Engineer: The target is a PadR N-terminal domain-containing transcription regulator from Pseudomonadota: MRPRESNRQGRHLASFALLLCAEAPAHGLALHRSINELLPEGLTVDAGNLYRLLREMEARGTLRSEWSTVGSGAARRVYQITPAGLDELAEWREDIARRRQAFDLFIQRYDALPVRNTRTLKESAR

The starting nanobody, numbered sequentially along its chain, is: QVQLQESGGGLVQPGGSLRLSCAASGTTSAGLFAGWYRQAPGKERELVASIYVLGRTEYAESVEGRFTISRDNVKNTLYLQMNSLKPEDTAMYYCRDFIYDSWGQGTQVTVSS

Modelled complex:
């Protein structure tokens, strides 16, 4: 099974949602907060888009959910990873590992160029 | 496809100790998010202890401080160390894999004078 759409936020959003749900069952608000804490500074995920993705993942069978009530509080939908979700997460891990290796190679080859560091590039003025 | 097999139950005197084992097989991810339940005669099955994928543990109030859940990822085995056993701990003990929703067949623990 190939990873979801490359180069789009939705692709990486699904992988992080799977990872967090594998660590522990969680409701959508907690997932939204946790995912935003993992993103680079200046990037956030729209809550509506996350909730839509979670429902799609449940429909595909990579997550399942149950309603949970705690005391007198409002019921919350709690998501948990499924066996199919674990398989997809393992595929994501391998895809991410290959991407990281490619990025490391890119940086290594850039550093071997006879160009100066970014300070020198800025000083050159366009 | 996940199979769970408990062992280690038996008869023990009050104040004694037992260590239960739950061998998981069928997949390399078996037993990652799992727990122990117990059921006394005429009672509903109750969760006693659970262990999460990253190792966090939770316990029923009735056993906290006396029971310890642990996991050996090399052996794919879940453990329940039960100390300071009481007659009310007498029950059939089951392990459960929460991801695969699989149960073992159970092992009997009897605490009597």
């Amino acid at each position: 099974m190939r990873p979801r759409e490359s180069n789009r936020q939705g692709r990486h959003l699904a992988s992080f949602a799977l990872l967090l749900c594998a660590e522990a069952p969680a409701h959508g608000l907690a997932l939204h907060r946790s995912i935003n804490e993992l993103l680079p500074e200046g990037l956030t995920v729209d809550a509506g888009n996350l909730y839509r993705l979670l429902r799609e993942m449940e429909a595909r069978g990579t997550l399942r959910s149950e309603w949970s009530t705690v005391g007198s509080g409002a019921a919350r939908r709690v998501y948990q990873i499924t066996p199919a979700g674990l398989d997809e997460l393992a595929e994501w891990r391998e895809d991410i590992a290959r991407r990281r290796q490619a990025f490391d190679l890119f940086i290594q080859r850039y550093d071997a160029l006879p160009v100066r560091n970014t300070r020198t590039l800025k000083e050159s003025a366009r | 496809q996940v199979q769970l097999q408990e062992s280690g139950g038996g008869l023990v005197q009050p104040g004694g100790s037992l260590r239960l084992s739950c061998a998981a097989s069928g997949t390399t991810s078996a037993g990652l998010f799992a727990g122990w339940y117990r059921q006394a005669p005429g009672k509903e099955r109750e969760l006693v202890a659970s262990i999460y994928v990253l190792g966090r543990t939770e316990y029923a109030e009735s056993v906290e401080g006396r029971f310890t859940i642990s996991r050996d990822n090399v052996k794919n085995t879940l453990y329940l160390q039960m100390n300071s056993l009481k007659p009310e701990d007498t029950a059939m003990y089951y392990c459960r894999d929460f991801i695969y929703d699989s149960w073992g067949q159970g092992t009997q623990v009897t605490v009597s004078s």

Analyst: All structures and outcomes here come from computation, not measurement.

Engineer: Is p.Tyr100Trp, in the binder's CDR3, a gain or a loss for binding?

Analyst: A large predicted loss. Tyr100 rests against target Pro83, whereas the tryptophan variant has no reliable placement. Aromatic rings suit proline, but this larger one may not fit.

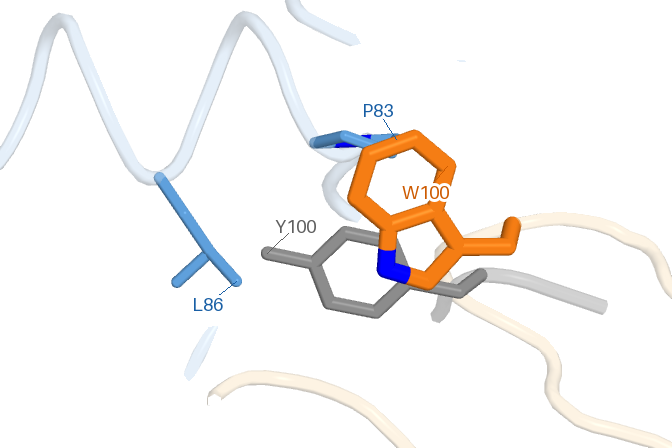
The p.Tyr100Trp edit near Pro83 and Leu86, with the old side chain gray, the new one orange and target residues blue. Dashes in these pictures mark polar contacts in a single prediction; only those that persist from model to model count as bonds in the text.

Engineer: What about p.Ser29Asp/p.Phe33Met in CDR1? Worth it?

Analyst: Probably; a gain is predicted, making this the best design so far. Position 29 only grazes target Leu86 either way. Phe33 lay against target Pro25, and flexible Met33 also reaches Ala22 and Ala24. Elsewhere, binder Asp101 meets target Arg64, and binder Arg96 forms a salt bridge with Glu66 while nearing the like-charged Arg64. Binder Phe98 loses its backbone hydrogen bond to Gln80. Neither edit can take the credit alone.

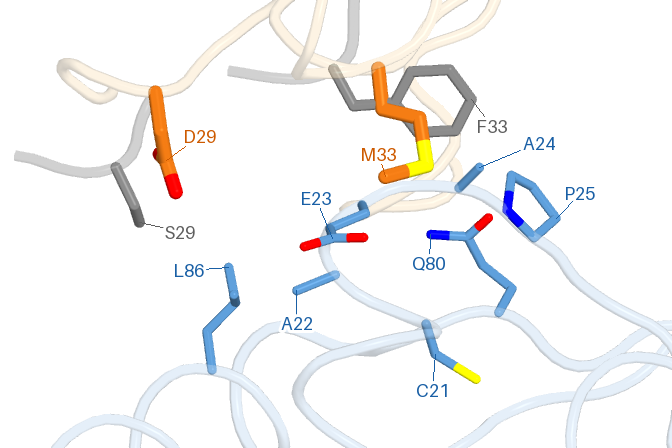
The p.Ser29Asp/p.Phe33Met edits, with target Cys21 to Pro25, Gln80 and Leu86.

Engineer: Does p.Met33Arg hold the target more firmly than that design?

Analyst: No, far less firmly, by prediction. Methionine's contacts with target Ala22, Ala24 and Pro25 give way to an uncertain pose. A long, charged side chain probably suits that small, largely nonpolar patch poorly.

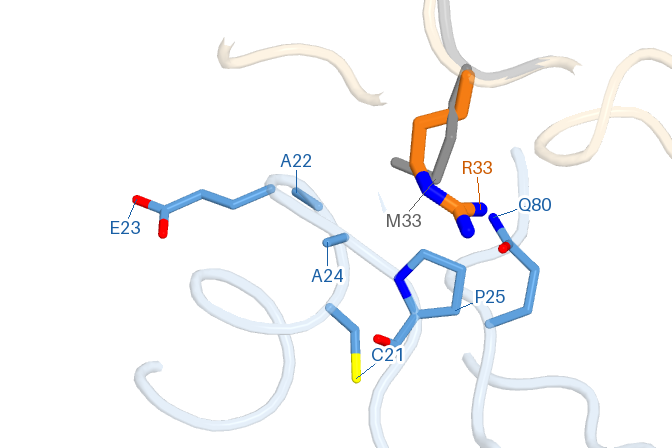
The p.Met33Arg variant laid onto the earlier pose, near target Cys21 to Pro25 and Gln80.

Engineer: Does p.Tyr52Arg, in CDR2, outperform the best design so far?

Analyst: It is predicted to underperform badly. Tyr52 covers target Ala24 and Pro25, but with arginine the complex cannot be placed confidently. Those loop residues offer no charge to pair with, and presumably favor the ring.

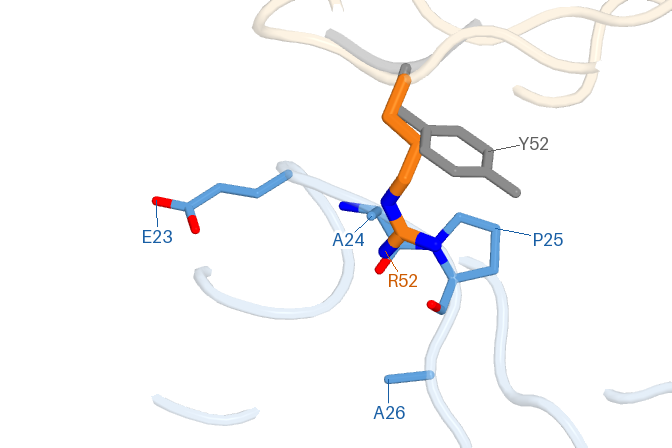
The p.Tyr52Arg variant laid onto the earlier pose, near target Glu23 to Ala26.

Engineer: Gain or loss for p.Phe98Leu, in CDR3?

Analyst: A predicted gain, and it is carried forward. Leu98 keeps the backbone hydrogen bond to target Arg64 and restores the one to Gln80. The smaller side chain may let the main chain settle against the target's strands.

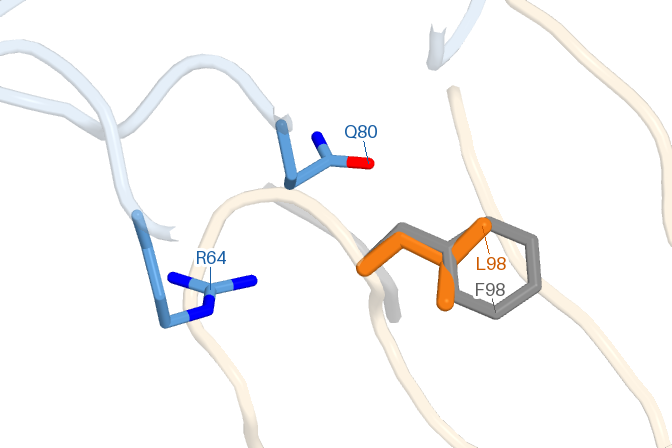
The p.Phe98Leu edit, with target Arg64 and Gln80.

Engineer: Is p.Ile99Tyr, next door, worth making?

Analyst: Probably not; modelled binding falls sharply. Ile99 bonds through its backbone to target Arg64 and nestles against Thr82, Pro83 and Leu86, where a helix begins. Tyrosine yields no dependable pose, perhaps because its ring is too bulky there.

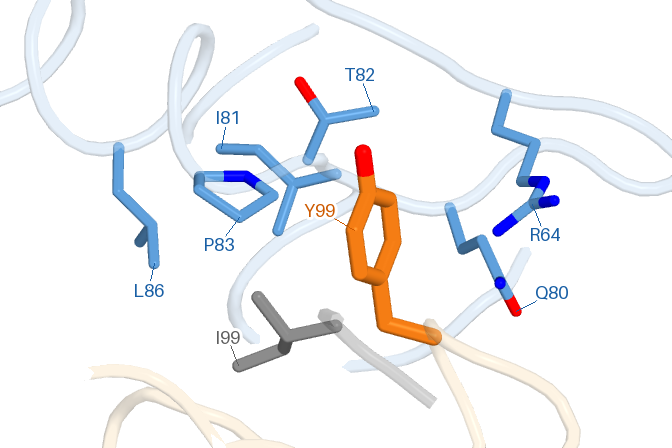
The p.Ile99Tyr edit, with target Arg64, Gln80 to Pro83 and Leu86.

Engineer: Would p.Val53Ile/p.Leu54Asp in CDR2 give a firmer grip?

Analyst: No, a weaker one is expected. Val53 only brushed target Ala22 and Glu23, while Leu54 leaned on Glu23. Both new residues form main-chain hydrogen bonds with Glu23, and Asp54 still lies against it. Putting an acid beside an acid may outweigh those bonds, though the edits are not separated.

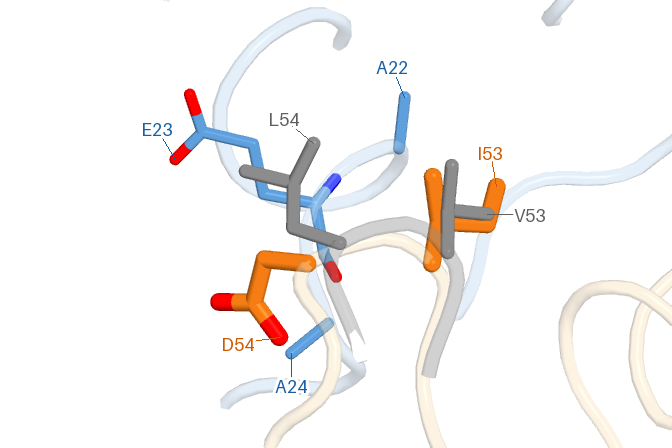
The p.Val53Ile/p.Leu54Asp edits, with target Ala22, Glu23 and Ala24.

Engineer: Does p.Ile99Asn/p.Asp101Asn in CDR3 beat the best design so far?

Analyst: It falls far short in the prediction. Ile99 supplied nonpolar packing, Asp101 has by now formed a salt bridge with target Arg64, and the variant has no trustworthy pose. Losing either the hydrophobic side chain or the charge could be responsible.

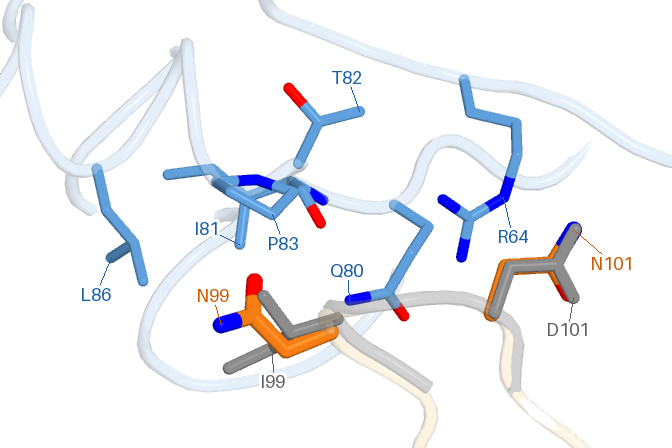
The p.Ile99Asn/p.Asp101Asn variant laid onto the earlier pose, near target Arg64, Gln80 to Pro83 and Leu86.

Engineer: Which way does p.Tyr52Val move binding?

Analyst: Steeply down, as computed. Tyrosine's contact with target Ala24 and Pro25 is replaced by an unresolved placement. Valine is nonpolar but probably too short to cover that loop.

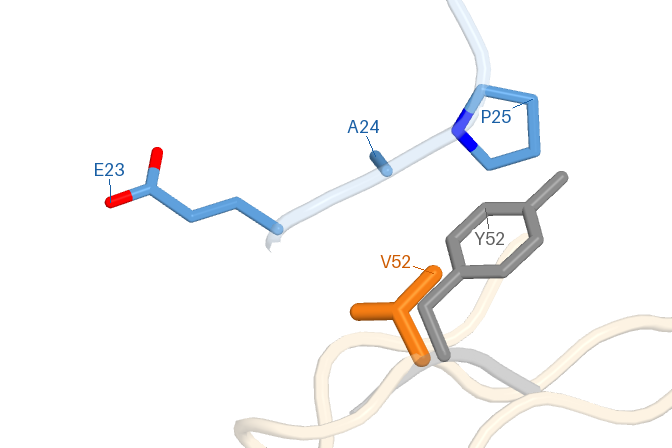
The p.Tyr52Val edit, with target Glu23, Ala24 and Pro25.

Engineer: And p.Ile99Ala? Worthwhile?

Analyst: Probably not; a large drop is predicted, again without a credible pose. A methyl group likely cannot fill isoleucine's space against target Thr82, Pro83 and Leu86. Taken with tyrosine, this suggests a narrow size preference.

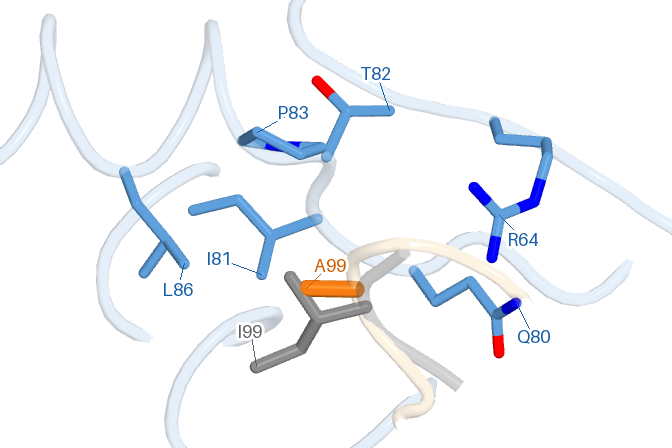
The p.Ile99Ala edit, with target Arg64, Gln80 to Pro83 and Leu86.

Engineer: Is the target bound more firmly with p.Asp101Gln?

Analyst: No, less firmly in the model. Gln101 still touches target Arg64, but a neutral hydrogen bond replaces the salt bridge. Binder Arg96 is no longer close to Arg64, yet any relief from repulsion seems not to compensate.

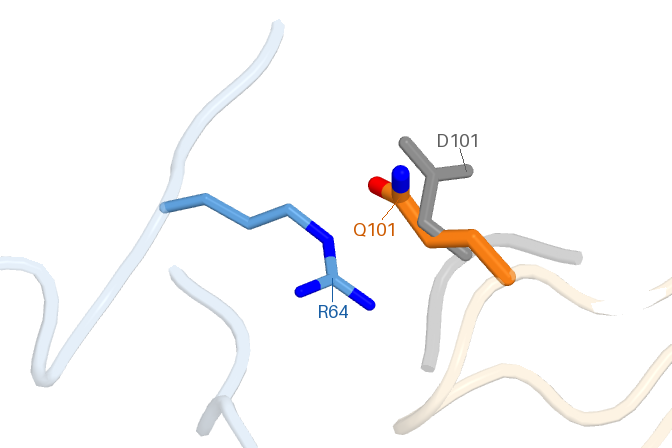
The p.Asp101Gln edit, with target Arg64.

Engineer: Does p.Asp101Gly improve on the best design so far?

Analyst: No, it is predicted to do far worse. Glycine gives up the salt bridge and scarcely reaches target Arg64, and binder Leu98 loses its backbone bond to Gln80. Glutamine's milder loss suggests that side-chain contact and charge both matter.

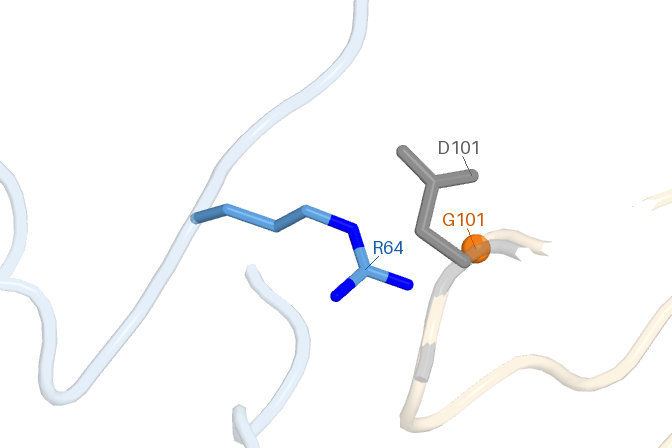
The p.Asp101Gly edit, with target Arg64.

Engineer: Is p.Leu98Val a gain or a loss?

Analyst: A predicted loss. Val98 keeps the backbone bond to target Arg64 but touches Gln80 without leucine's hydrogen bond. Branching so near the main chain may disturb its fit.

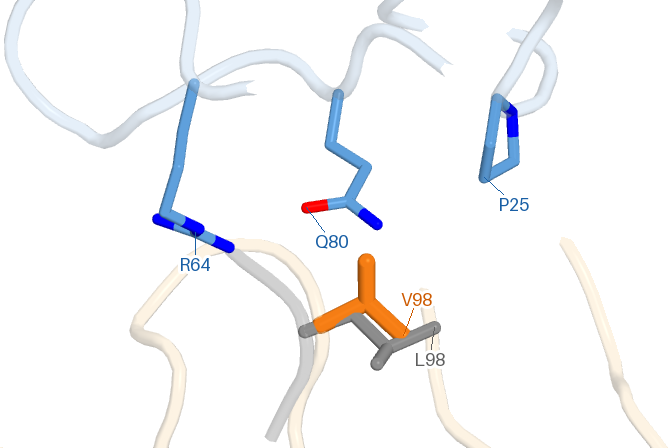
The p.Leu98Val edit, with target Pro25, Arg64 and Gln80.

Engineer: Would p.Tyr52Trp pay off?

Analyst: Probably not; computed binding drops heavily. Where tyrosine lay across target Ala24 and Pro25, tryptophan gives no convincing arrangement. Aromatic character alone seems insufficient, so ring size or the hydroxyl may matter.

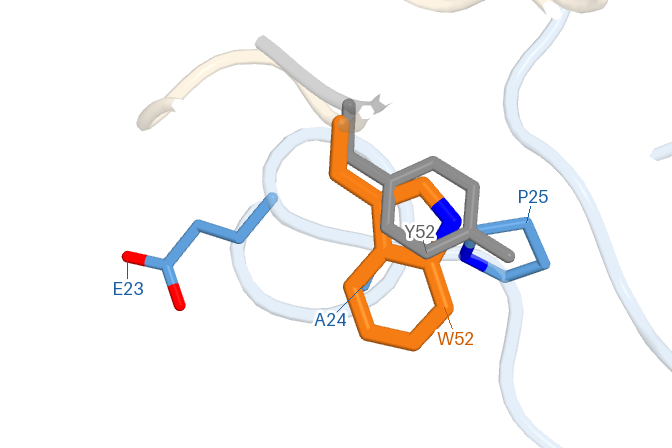
The p.Tyr52Trp edit, with target Glu23, Ala24 and Pro25.

Engineer: Does p.Tyr100Ile tighten the hold?

Analyst: No, the modelled hold is much weaker. Isoleucine hardly meets target Pro83, which tyrosine packed against. Given the tryptophan result, this proline appears to prefer a flat ring of tyrosine's size.

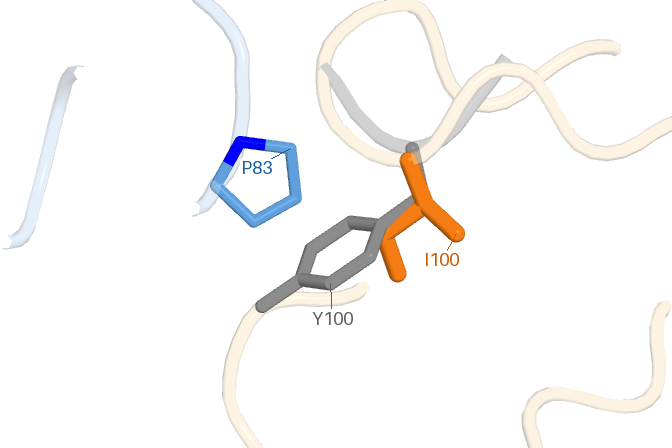
The p.Tyr100Ile edit, with target Pro83.

Engineer: Does p.Met33Gln outperform the best design so far?

Analyst: Yes, by prediction, and it is kept. In that design, Met33 touches target Ala22, Glu23 and Pro25. Gln33 retains Pro25 and hydrogen bonds to the Cys21 backbone and to Gln80, although binder Leu98 loses its own Gln80 bond. A neutral amide of roughly methionine's length seems to reach these polar groups without arginine's bulk or charge.

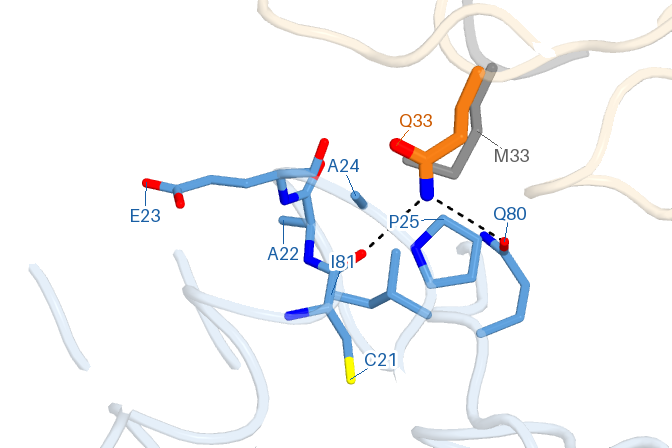
The p.Met33Gln edit, with target Cys21 to Pro25, Gln80 and Ile81.

Engineer: Gain or loss with p.Tyr52Asn?

Analyst: A large predicted loss. Asn52 keeps target Ala24 but loses Pro25, and binder Asp101 loses its Arg64 salt bridge. Binder Gln33 gains a bond to the Ala22 backbone, and binder Val53 gains packing and a main-chain bond with Glu23. These apparently cannot make up for the losses.

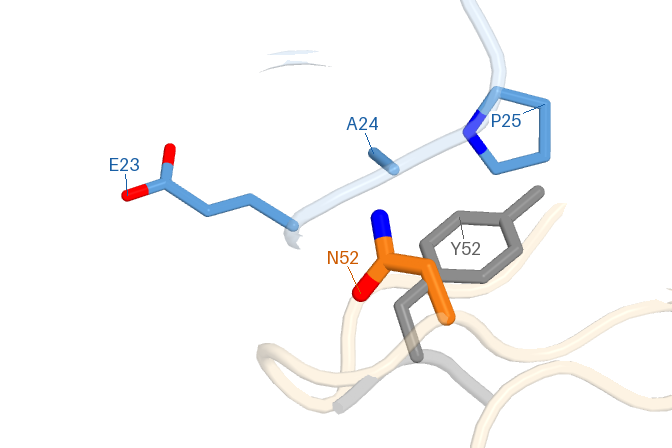
The p.Tyr52Asn edit, with target Glu23, Ala24 and Pro25.

Engineer: Which design comes out best overall?

Analyst: The one carrying p.Ser29Asp/p.Phe33Gln/p.Phe98Leu. It is predicted to bind far better than the start, with moderate confidence in the interface.

Its sequence is: QVQLQESGGGLVQPGGSLRLSCAASGTTDAGLQAGWYRQAPGKERELVASIYVLGRTEYAESVEGRFTISRDNVKNTLYLQMNSLKPEDTAMYYCRDLIYDSWGQGTQVTVSS

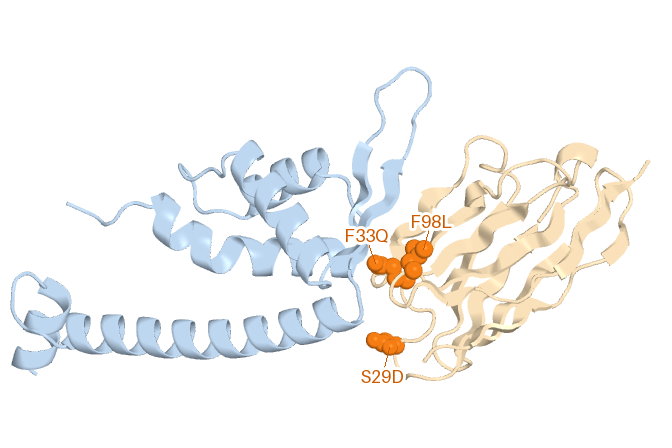
The final complex, with the target pale blue, the binder pale orange and side chains that differ from the start as orange spheres.

Engineer: What does this target want from a binder?

Analyst: Along the target's Cys21 to Pro25 stretch, the predictions favor tyrosine at binder position 52, covering Ala24 and Pro25, and glutamine at 33, bonding to Cys21 and Gln80. Leu54 rests on Glu23, where an acid is suspect, though it only appears in a paired edit.

In CDR3, they favor leucine at 98 and isoleucine at 99, both bonding through the backbone to target Arg64, with Ile99 fitted against Thr82, Pro83 and Leu86. Binder Tyr100 covers Pro83, Asp101 pairs with Arg64, and Arg96 pairs with Glu66, although no step edits Arg96.

They disfavor arginine at 33, valine at 98, removing the charge at 101, and every replacement tried at 52, 99 and 100, whether larger or smaller. Extra hydrogen bonds help little if the packing or charge pairing suffers.